User: How does a small helical protein grip a surface where greasy side chains lie among charged ones? The target is the ATP synthase delta subunit from Parachlamydia, and the binder is a 91-residue minibinder.

Target: MKRALSLQYAKALFRSTDALEQLNQWQSHLKAFEDMLKQSSDFQRFLISTQFSQEEKKRVLQKCYKDHFDLKFLDFIAYIVKQQKLSHLPLIIQEFSRMLNEKAGVLQAELVTAHPMDPKIIEDLKEKLKKAYQKEIKMDQQINPSIIGGGVLTIGNQMWDFSIKSRLKQMKQTLLTEIRQES

Starting binder: SSKERLLKFEQKTIKLLDEMEKKLEENKKDPLKQRKIMKKYKKKIEKAGKKYGKGNKLVQKVYKKVMKEYKEAEKIAENNAKIYEKYYLNQ

Modelled complex:
Amino acid sequence: MKRALSLQYAKALFRSTDALEQLNQWQSHLKAFEDMLKQSSDFQRFLISTQFSQEEKKRVLQKCYKDHFDLKFLDFIAYIVKQQKLSHLPLIIQEFSRMLNEKAGVLQAELVTAHPMDPKIIEDLKEKLKKAYQKEIKMDQQINPSIIGGGVLTIGNQMWDFSIKSRLKQMKQTLLTEIRQES
Amino acid sequence: SSKERLLKFEQKTIKLLDEMEKKLEENKKDPLKQRKIMKKYKKKIEKAGKKYGKGNKLVQKVYKKVMKEYKEAEKIAENNAKIYEKYYLNQ
Repeated sequence: MKRALSLQYAKALFRSTDALEQLNQWQSHLKAFEDMLKQSSDFQRFLISTQFSQEEKKRVLQKCYKDHFDLKFLDFIAYIVKQQKLSHLPLIIQEFSRMLNEKAGVLQAELVTAHPMDPKIIEDLKEKLKKAYQKEIKMDQQINPSIIGGGVLTIGNQMWDFSIKSRLKQMKQTLLTEIRQES
Repeated sequence: SSKERLLKFEQKTIKLLDEMEKKLEENKKDPLKQRKIMKKYKKKIEKAGKKYGKGNKLVQKVYKKVMKEYKEAEKIAENNAKIYEKYYLNQ
């Protein structure tokens, strides 16, 4: 229910342009607006309040943010406020991002490794993921030595942890589990 | 008793794993030293497995499970060390 309605709002903005550049910009705008709401409870309360007219809310949005957001985006926000669905914004962002990635034919992946990896291994991993998902892969790589060795791959809601740190945790858990079973 | 030796083995091995993890984190910029640390602690865990596992099937069972996981972690450390040698030492 809440996801289906949030998809409808995301579609309304998404279909208003064919330009991938504009869609990328609006994704950034949605995230920035969400962050501003989290930083100001007074602003959020103002937008949700029934004490102010829709015209007053729209005027404030335009006056305060026309230099940060394009007018079409501000009209979209005003519409969500009018429909009293501002609480759906996190799901609207999620659905908009999903449609944008699907349109671009790109699957976002994050790879965290303890040490720099052989670029050939990285390309082989990308090829395997591309075949498995039938999409281009945008892989963000990070180095985090605190996992000691190996890496962690995240795609969507799936995570594969092949780090030394995780292996050590598993070994300790095995030792603790056997104590409980044998006692 | 058999359960007392299992407990001692498990307590000793957890202590060794904690010590090793600390040393690995202290040497996070040096995959060659991390490989050496893992080889050193493998021998310490093997020694504990012999000490507490002689004539003790409970310890032997747990030892085998732990060493299976340890070998997988050791493969990761070896691969890290080989990449480091290839790109940073063998110029």

Reply: It has to cover the nonpolar patches while leaving nearby charges a partner or access to water. Here, binder helices 1 and 3 lie along a target helix bearing Met171 and Leu175, and the binder also reaches loops around His115 and Ile148. Residues numbered above 100 are the target's, and the rest are the binder's. All structures and outcomes are computed, not measured, with each effect resting on how a prediction rates the interface. Each step is compared with the parent sequence, the best design so far.

User: What happens with L17M, D18I and V62I together?

Reply: Leu17 rests on Met171 and Lys172, Asp18 forms a salt bridge with Lys172, and Val62 touches Glu178. The variant ranks far lower and is dropped. No reliable binding arrangement emerges, so new contacts cannot be read. Removing Lys172's acidic partner may hurt, but any of the swaps could be responsible.

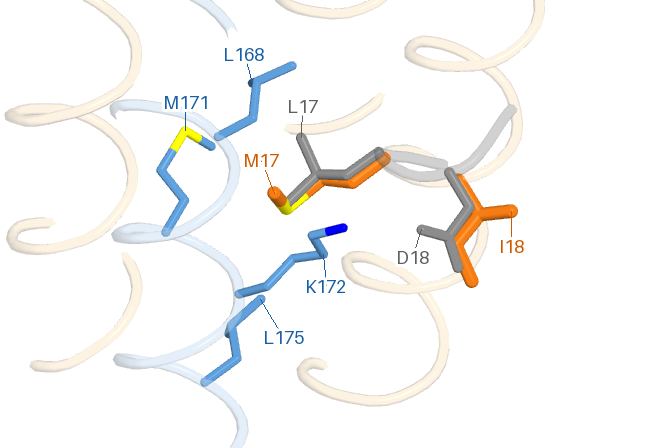
L17M and D18I near Met171 and Lys172, with old side chains gray, new ones orange and target residues blue. Each close-up shows one of several predicted models, with close polar atoms joined by dashes; a bond that most other predictions lack is treated as absent in the text.

User: What about K3R?

Reply: Lys3 lies against Glu182 and hydrogen-bonds to its backbone. The ranking is about the same, so lysine stays. Arg3 touches Ser183 instead, suggesting that this edge contact is interchangeable.

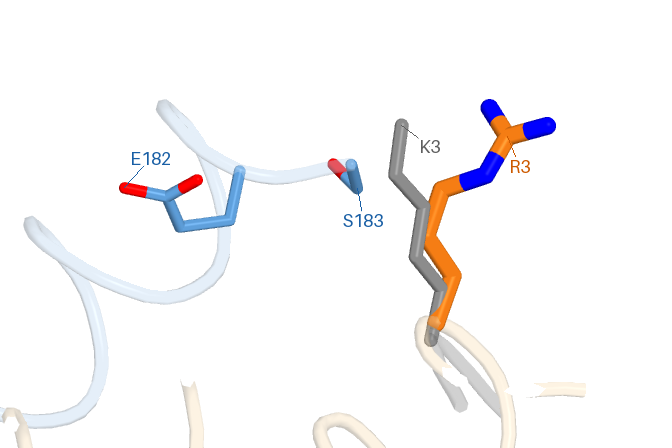
K3R beside Glu182 and Ser183.

User: And T13W, M38W and I76L?

Reply: Thr13 contacts Leu175, Met38 grazes Ile164, and Ile76 sits against Gly149 and Ile164. This is a much poorer predicted binder and is discarded. Trp13 keeps Leu175, Trp38 reaches Ile164 and Met171, and Leu76 meets Gly150 and Ile164. However, Leu7 loses Ile179 and Ile14 loses Leu176. The bulky rings may displace helix 1, though no swap is tested alone.

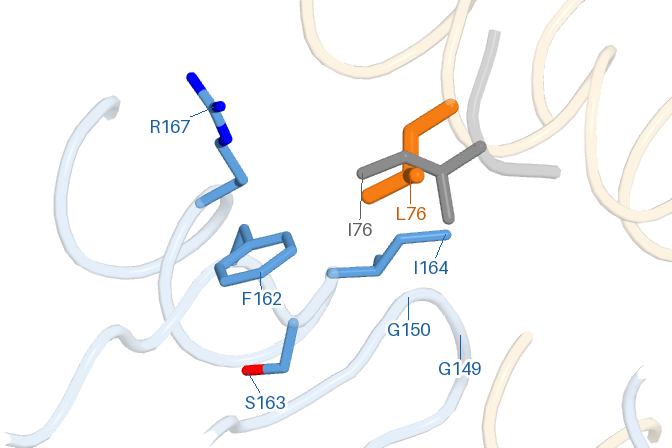
I76L near Gly149, Gly150 and Ile164.

User: What does L58R do?

Reply: Leu58, in helix 3, only brushes Glu182. The design ranks about level, and the parent sequence stands. Arg58 forms a salt bridge with Glu182, but a peripheral ion pair probably gains little over leaving both charges in water.

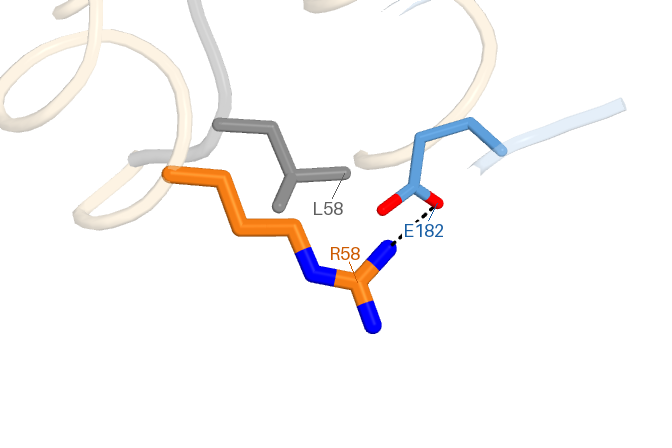
L58R beside Glu182.

User: How does V66R fare?

Reply: Val66 nestles against Met171 and Leu175. Predicted binding is essentially unchanged, and valine remains. Arg66 keeps Leu175 and pairs with Glu178, but gives up Met171, while Glu25 loses its bridge to Lys165. The gains and losses may cancel.

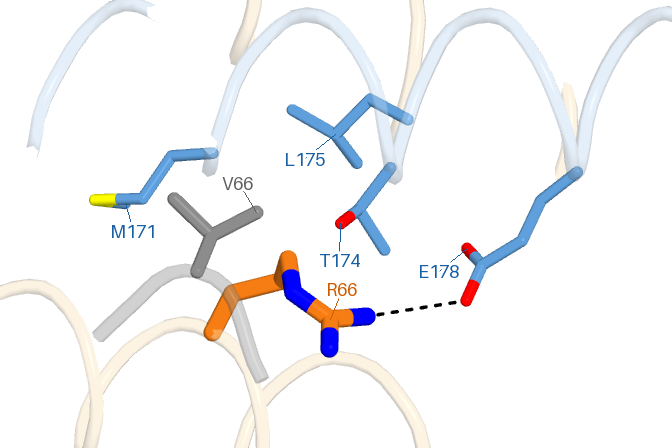
V66R among Met171, Leu175 and Glu178.

User: And L58V?

Reply: The parent sequence still has Leu58 at the fringe of Glu182. Again the rank hardly moves, and the swap is left out. Val58 does contact Glu182, but with arginine also neutral, this position seems to matter little.

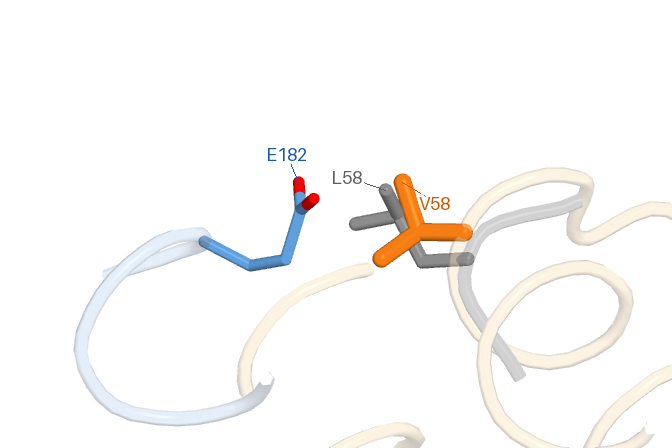
L58V next to Glu182.

User: What comes of E10L, L17S and M20F?

Reply: Glu10 lies across Leu175 and Ile179, Leu17 covers Met171 and Lys172, and Met20 skims Leu168. The combination ranks lower and is set aside. Leu10 adds Glu178 and Phe20 meets Leu168 and Met171, but Ser17 scarcely reaches its partners. Small, polar serine plausibly leaves a gap in a nonpolar patch, although the other swaps may contribute.

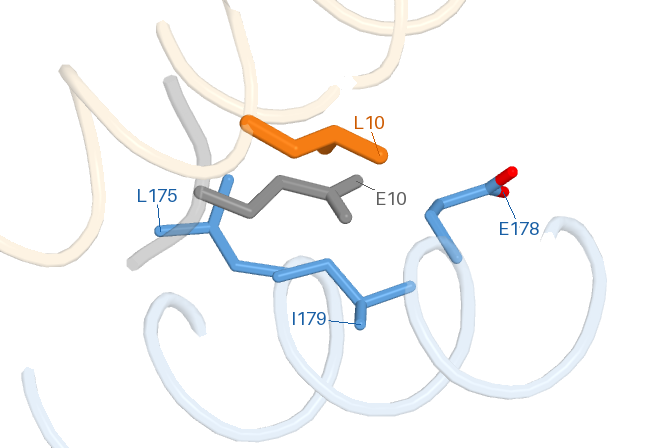
E10L near Leu175, Glu178 and Ile179.

User: What about E10K, I14Y and E69I?

Reply: Glu10 touches Leu175 and Ile179, Ile14 touches Leu175 and Leu176, and Glu69 bridges to Arg167 while leaning on Met171. The result is a better predicted binder and becomes the parent sequence.

Lys10 keeps Leu175 and hydrogen-bonds to Thr177's backbone. Tyr14 extends its coverage to Lys172. Ile69 lies against Arg167, Gln170 and Met171, and Glu72 takes over the Arg167 salt bridge. Long polar side chains have greasy stems, so covering those while their charged tips stay paired may help. The credit belongs to the set.

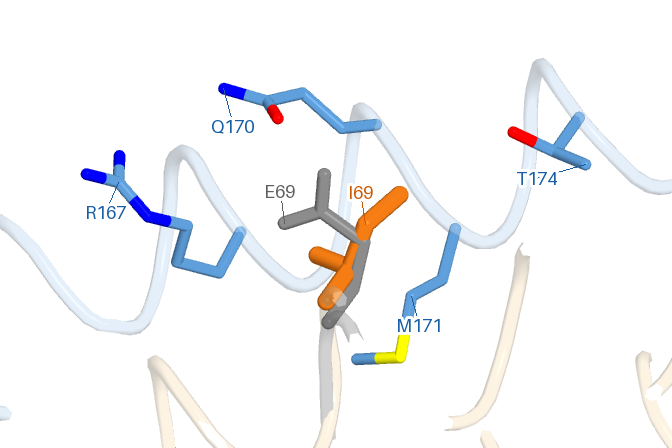
E69I among Arg167, Gln170 and Met171.

User: What does L24T do?

Reply: Leu24 contacts Ile148 in a target loop. The variant ranks much like the parent sequence and is not kept. Thr24 still reaches Ile148, and Leu17 and Met20 now meet Leu168, so a smaller side chain appears tolerable.

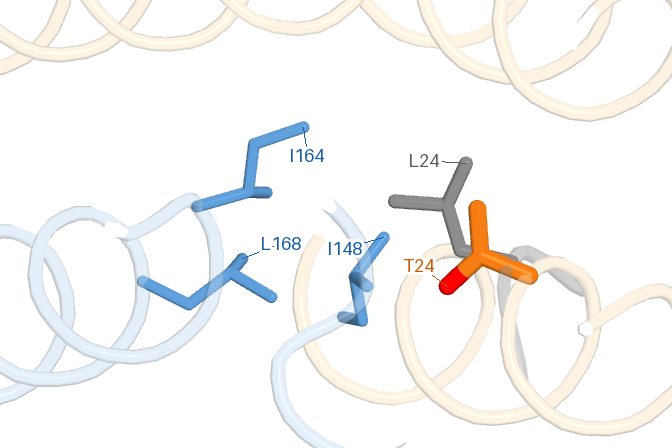
L24T near Ile148, Ile164 and Leu168.

User: And L24F?

Reply: This replaces the same leucine against Ile148. It makes a poorer predicted binder, so Leu24 stays. Phe24 reaches both Ile148 and Ile164, but Glu25 loses Ile148 and Lys165, and Lys28 loses its backbone hydrogen bond to His115. Since threonine fits, the ring is probably too large and pushes its neighbours away.

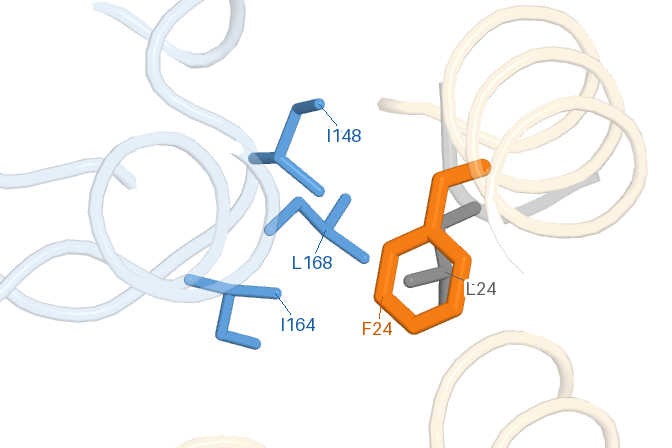
L24F near Ile148, Ile164 and Leu168.

User: How about N80D?

Reply: Asn80, in helix 3, makes only glancing contact with His115, Gly149 and Gly150. The design ranks higher, and this becomes the parent sequence. Asp80 settles against His115 and hydrogen-bonds to the backbone of Gly150, while Gln34 gains a hydrogen bond to His115. Aspartate is nearly the same shape as asparagine, but its carboxylate is a stronger acceptor, which likely suits an exposed backbone NH.

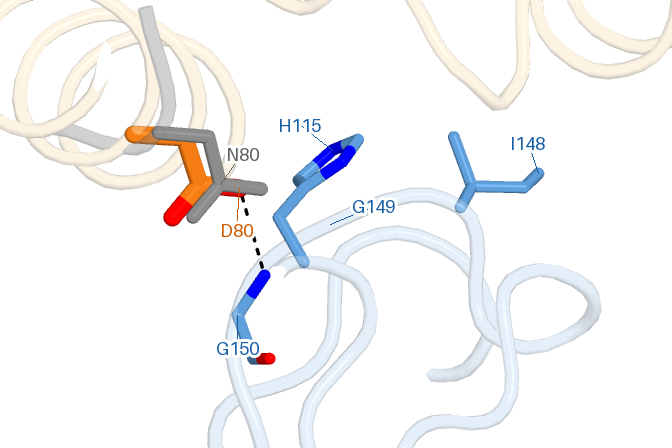
N80D beside His115, Gly149 and Gly150.

User: What happens with V62L?

Reply: Val62 now only just reaches Leu175. There is no clear change in rank, and valine is retained. Leu62 contacts Thr174 and Leu175, but Val66 loses Thr174, so the contact may simply pass between neighbours.

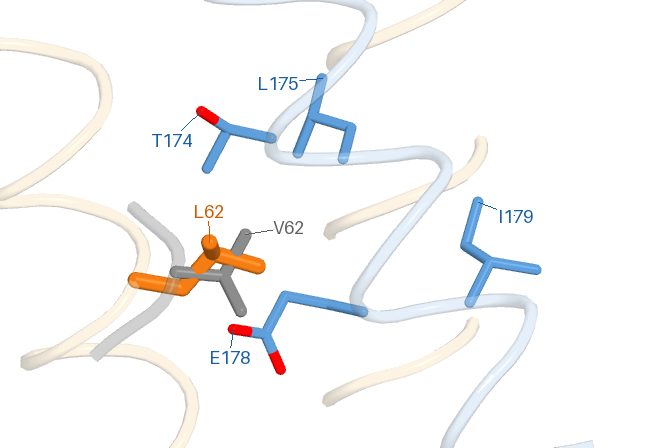
V62L near Thr174 and Leu175.

User: And K10R, Y14V and L89K?

Reply: Lys10 now hydrogen-bonds to Leu175's backbone and touches Leu175 and Ile179. Tyr14 spans Lys172, Leu175 and Leu176, and Leu89 has no lasting target contact. The trio ranks about equally and is not adopted. Arg10 and Val14 keep only Leu175, Lys89 stays clear of the target, and Glu21 and Glu25 lose their bridges to Lys165. Phe9 picks up Leu175, but the contacts do not really explain why these losses are tolerated.

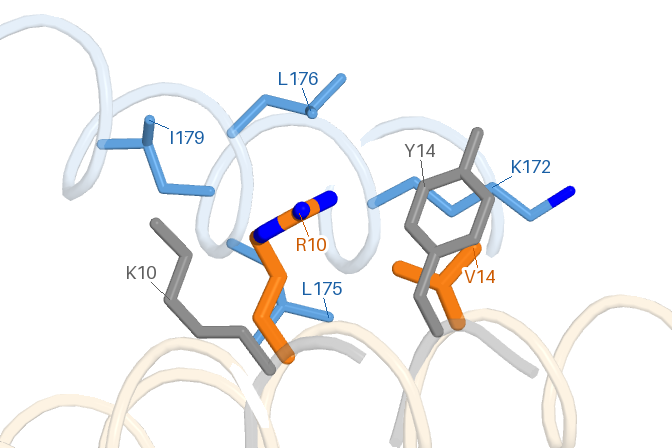
K10R and Y14V near Lys172, Leu175, Leu176 and Ile179.

User: What does Q11K do?

Reply: Gln11 has no consistent partner on the target. Predicted binding stays about where it is, as does the parent sequence. Lys11 finds no partner either, and probably faces water.

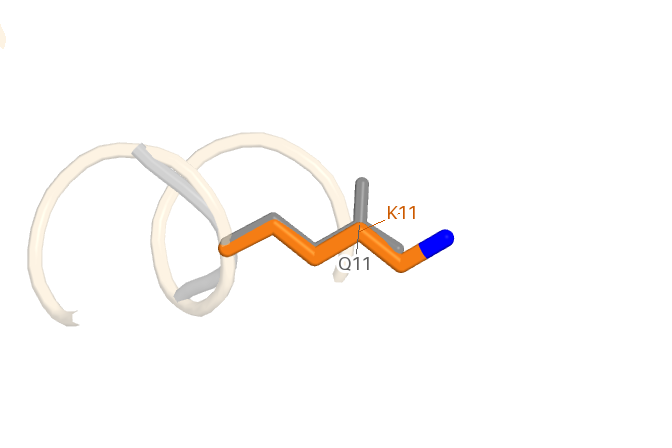
Q11K, with no target residue close enough to draw.

User: What about K3R in this parent sequence?

Reply: Here Lys3 merely grazes Ser183. The rank is again similar, so lysine remains. Arg3 only brushes Ile179, consistent with a loosely engaged helix end.

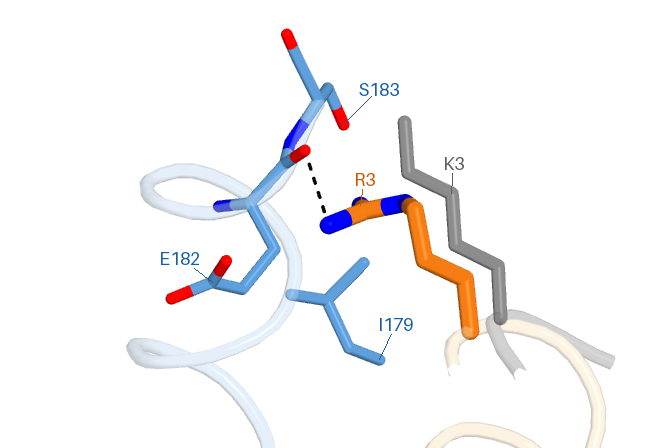
K3R near Ile179, Glu182 and Ser183.

User: And F9Y, Q34N and V66I?

Reply: Phe9 skims Leu175, Gln34 hydrogen-bonds to His115 and the Ile148 backbone, and Val66 contacts Met171, Thr174 and Leu175. The variant is a comparable predicted binder and is not carried forward. Tyr9 drifts off the target, the shorter Asn34 loses its hydrogen bonds, and Ile66 keeps valine's partners. Lys29 gains Pro145, which may compensate, or those bonds may contribute little.

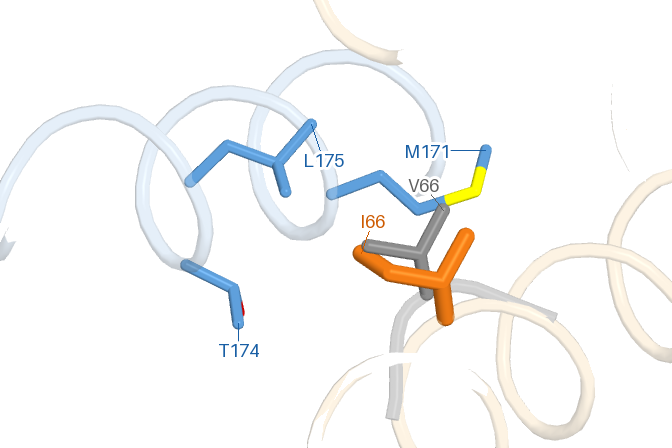
V66I against Met171, Thr174 and Leu175.

User: Which design is best overall?

Reply: The one carrying E10K, I14Y, E69I and N80D. It is a far better predicted binder than the starting design, with a confidently modelled interface.

Final binder: SSKERLLKFKQKTYKLLDEMEKKLEENKKDPLKQRKIMKKYKKKIEKAGKKYGKGNKLVQKVYKKVMKIYKEAEKIAENDAKIYEKYYLNQ

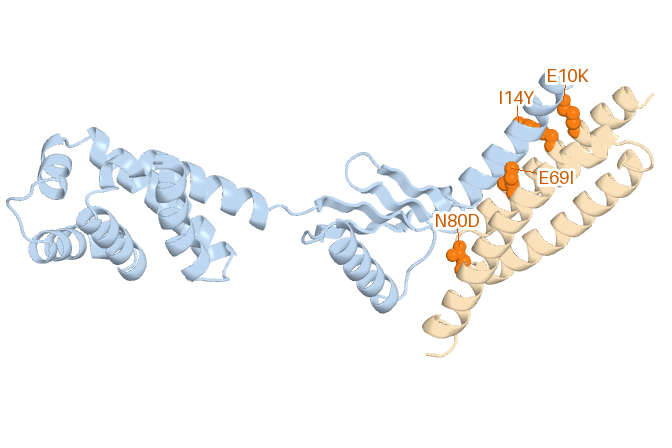
The whole final complex, with the target pale blue, the binder pale orange and side chains that differ from the start as orange spheres.

User: So what does this target want from a binder?

Reply: The predictions favor nonpolar cover along the target helix around Met171 and Leu175, supplied by Leu17, Val66, Ile69 and Tyr70, alongside Thr13, Tyr14 and the stem of Lys10. Lys10, Tyr14 and Ile69 are supported only as a group, and positions 10, 14 and 66 accept some alternatives.

Around that strip, the favored design sets complementary charges: Asp18 and Glu21 at Lys172, Glu21 and Glu25 at Lys165, Glu72 at Arg167, and Lys65 at Glu178. The Lys165 bridges appear dispensable in some variants.

At the loops, the predictions favor a small acidic acceptor at position 80, facing His115 and the Gly150 backbone, which is the clearest single-swap gain. They also favor a modest side chain at 24 against Ile148.

They argue against phenylalanine at 24 and, less certainly because the swaps come in groups, against tryptophans at 13 and 38, replacing Leu17, or removing the acid at 18. The swaps at 3, 11 and 58 bring no predicted gain, and an extra contact seems to offer little when it costs a neighbour its own.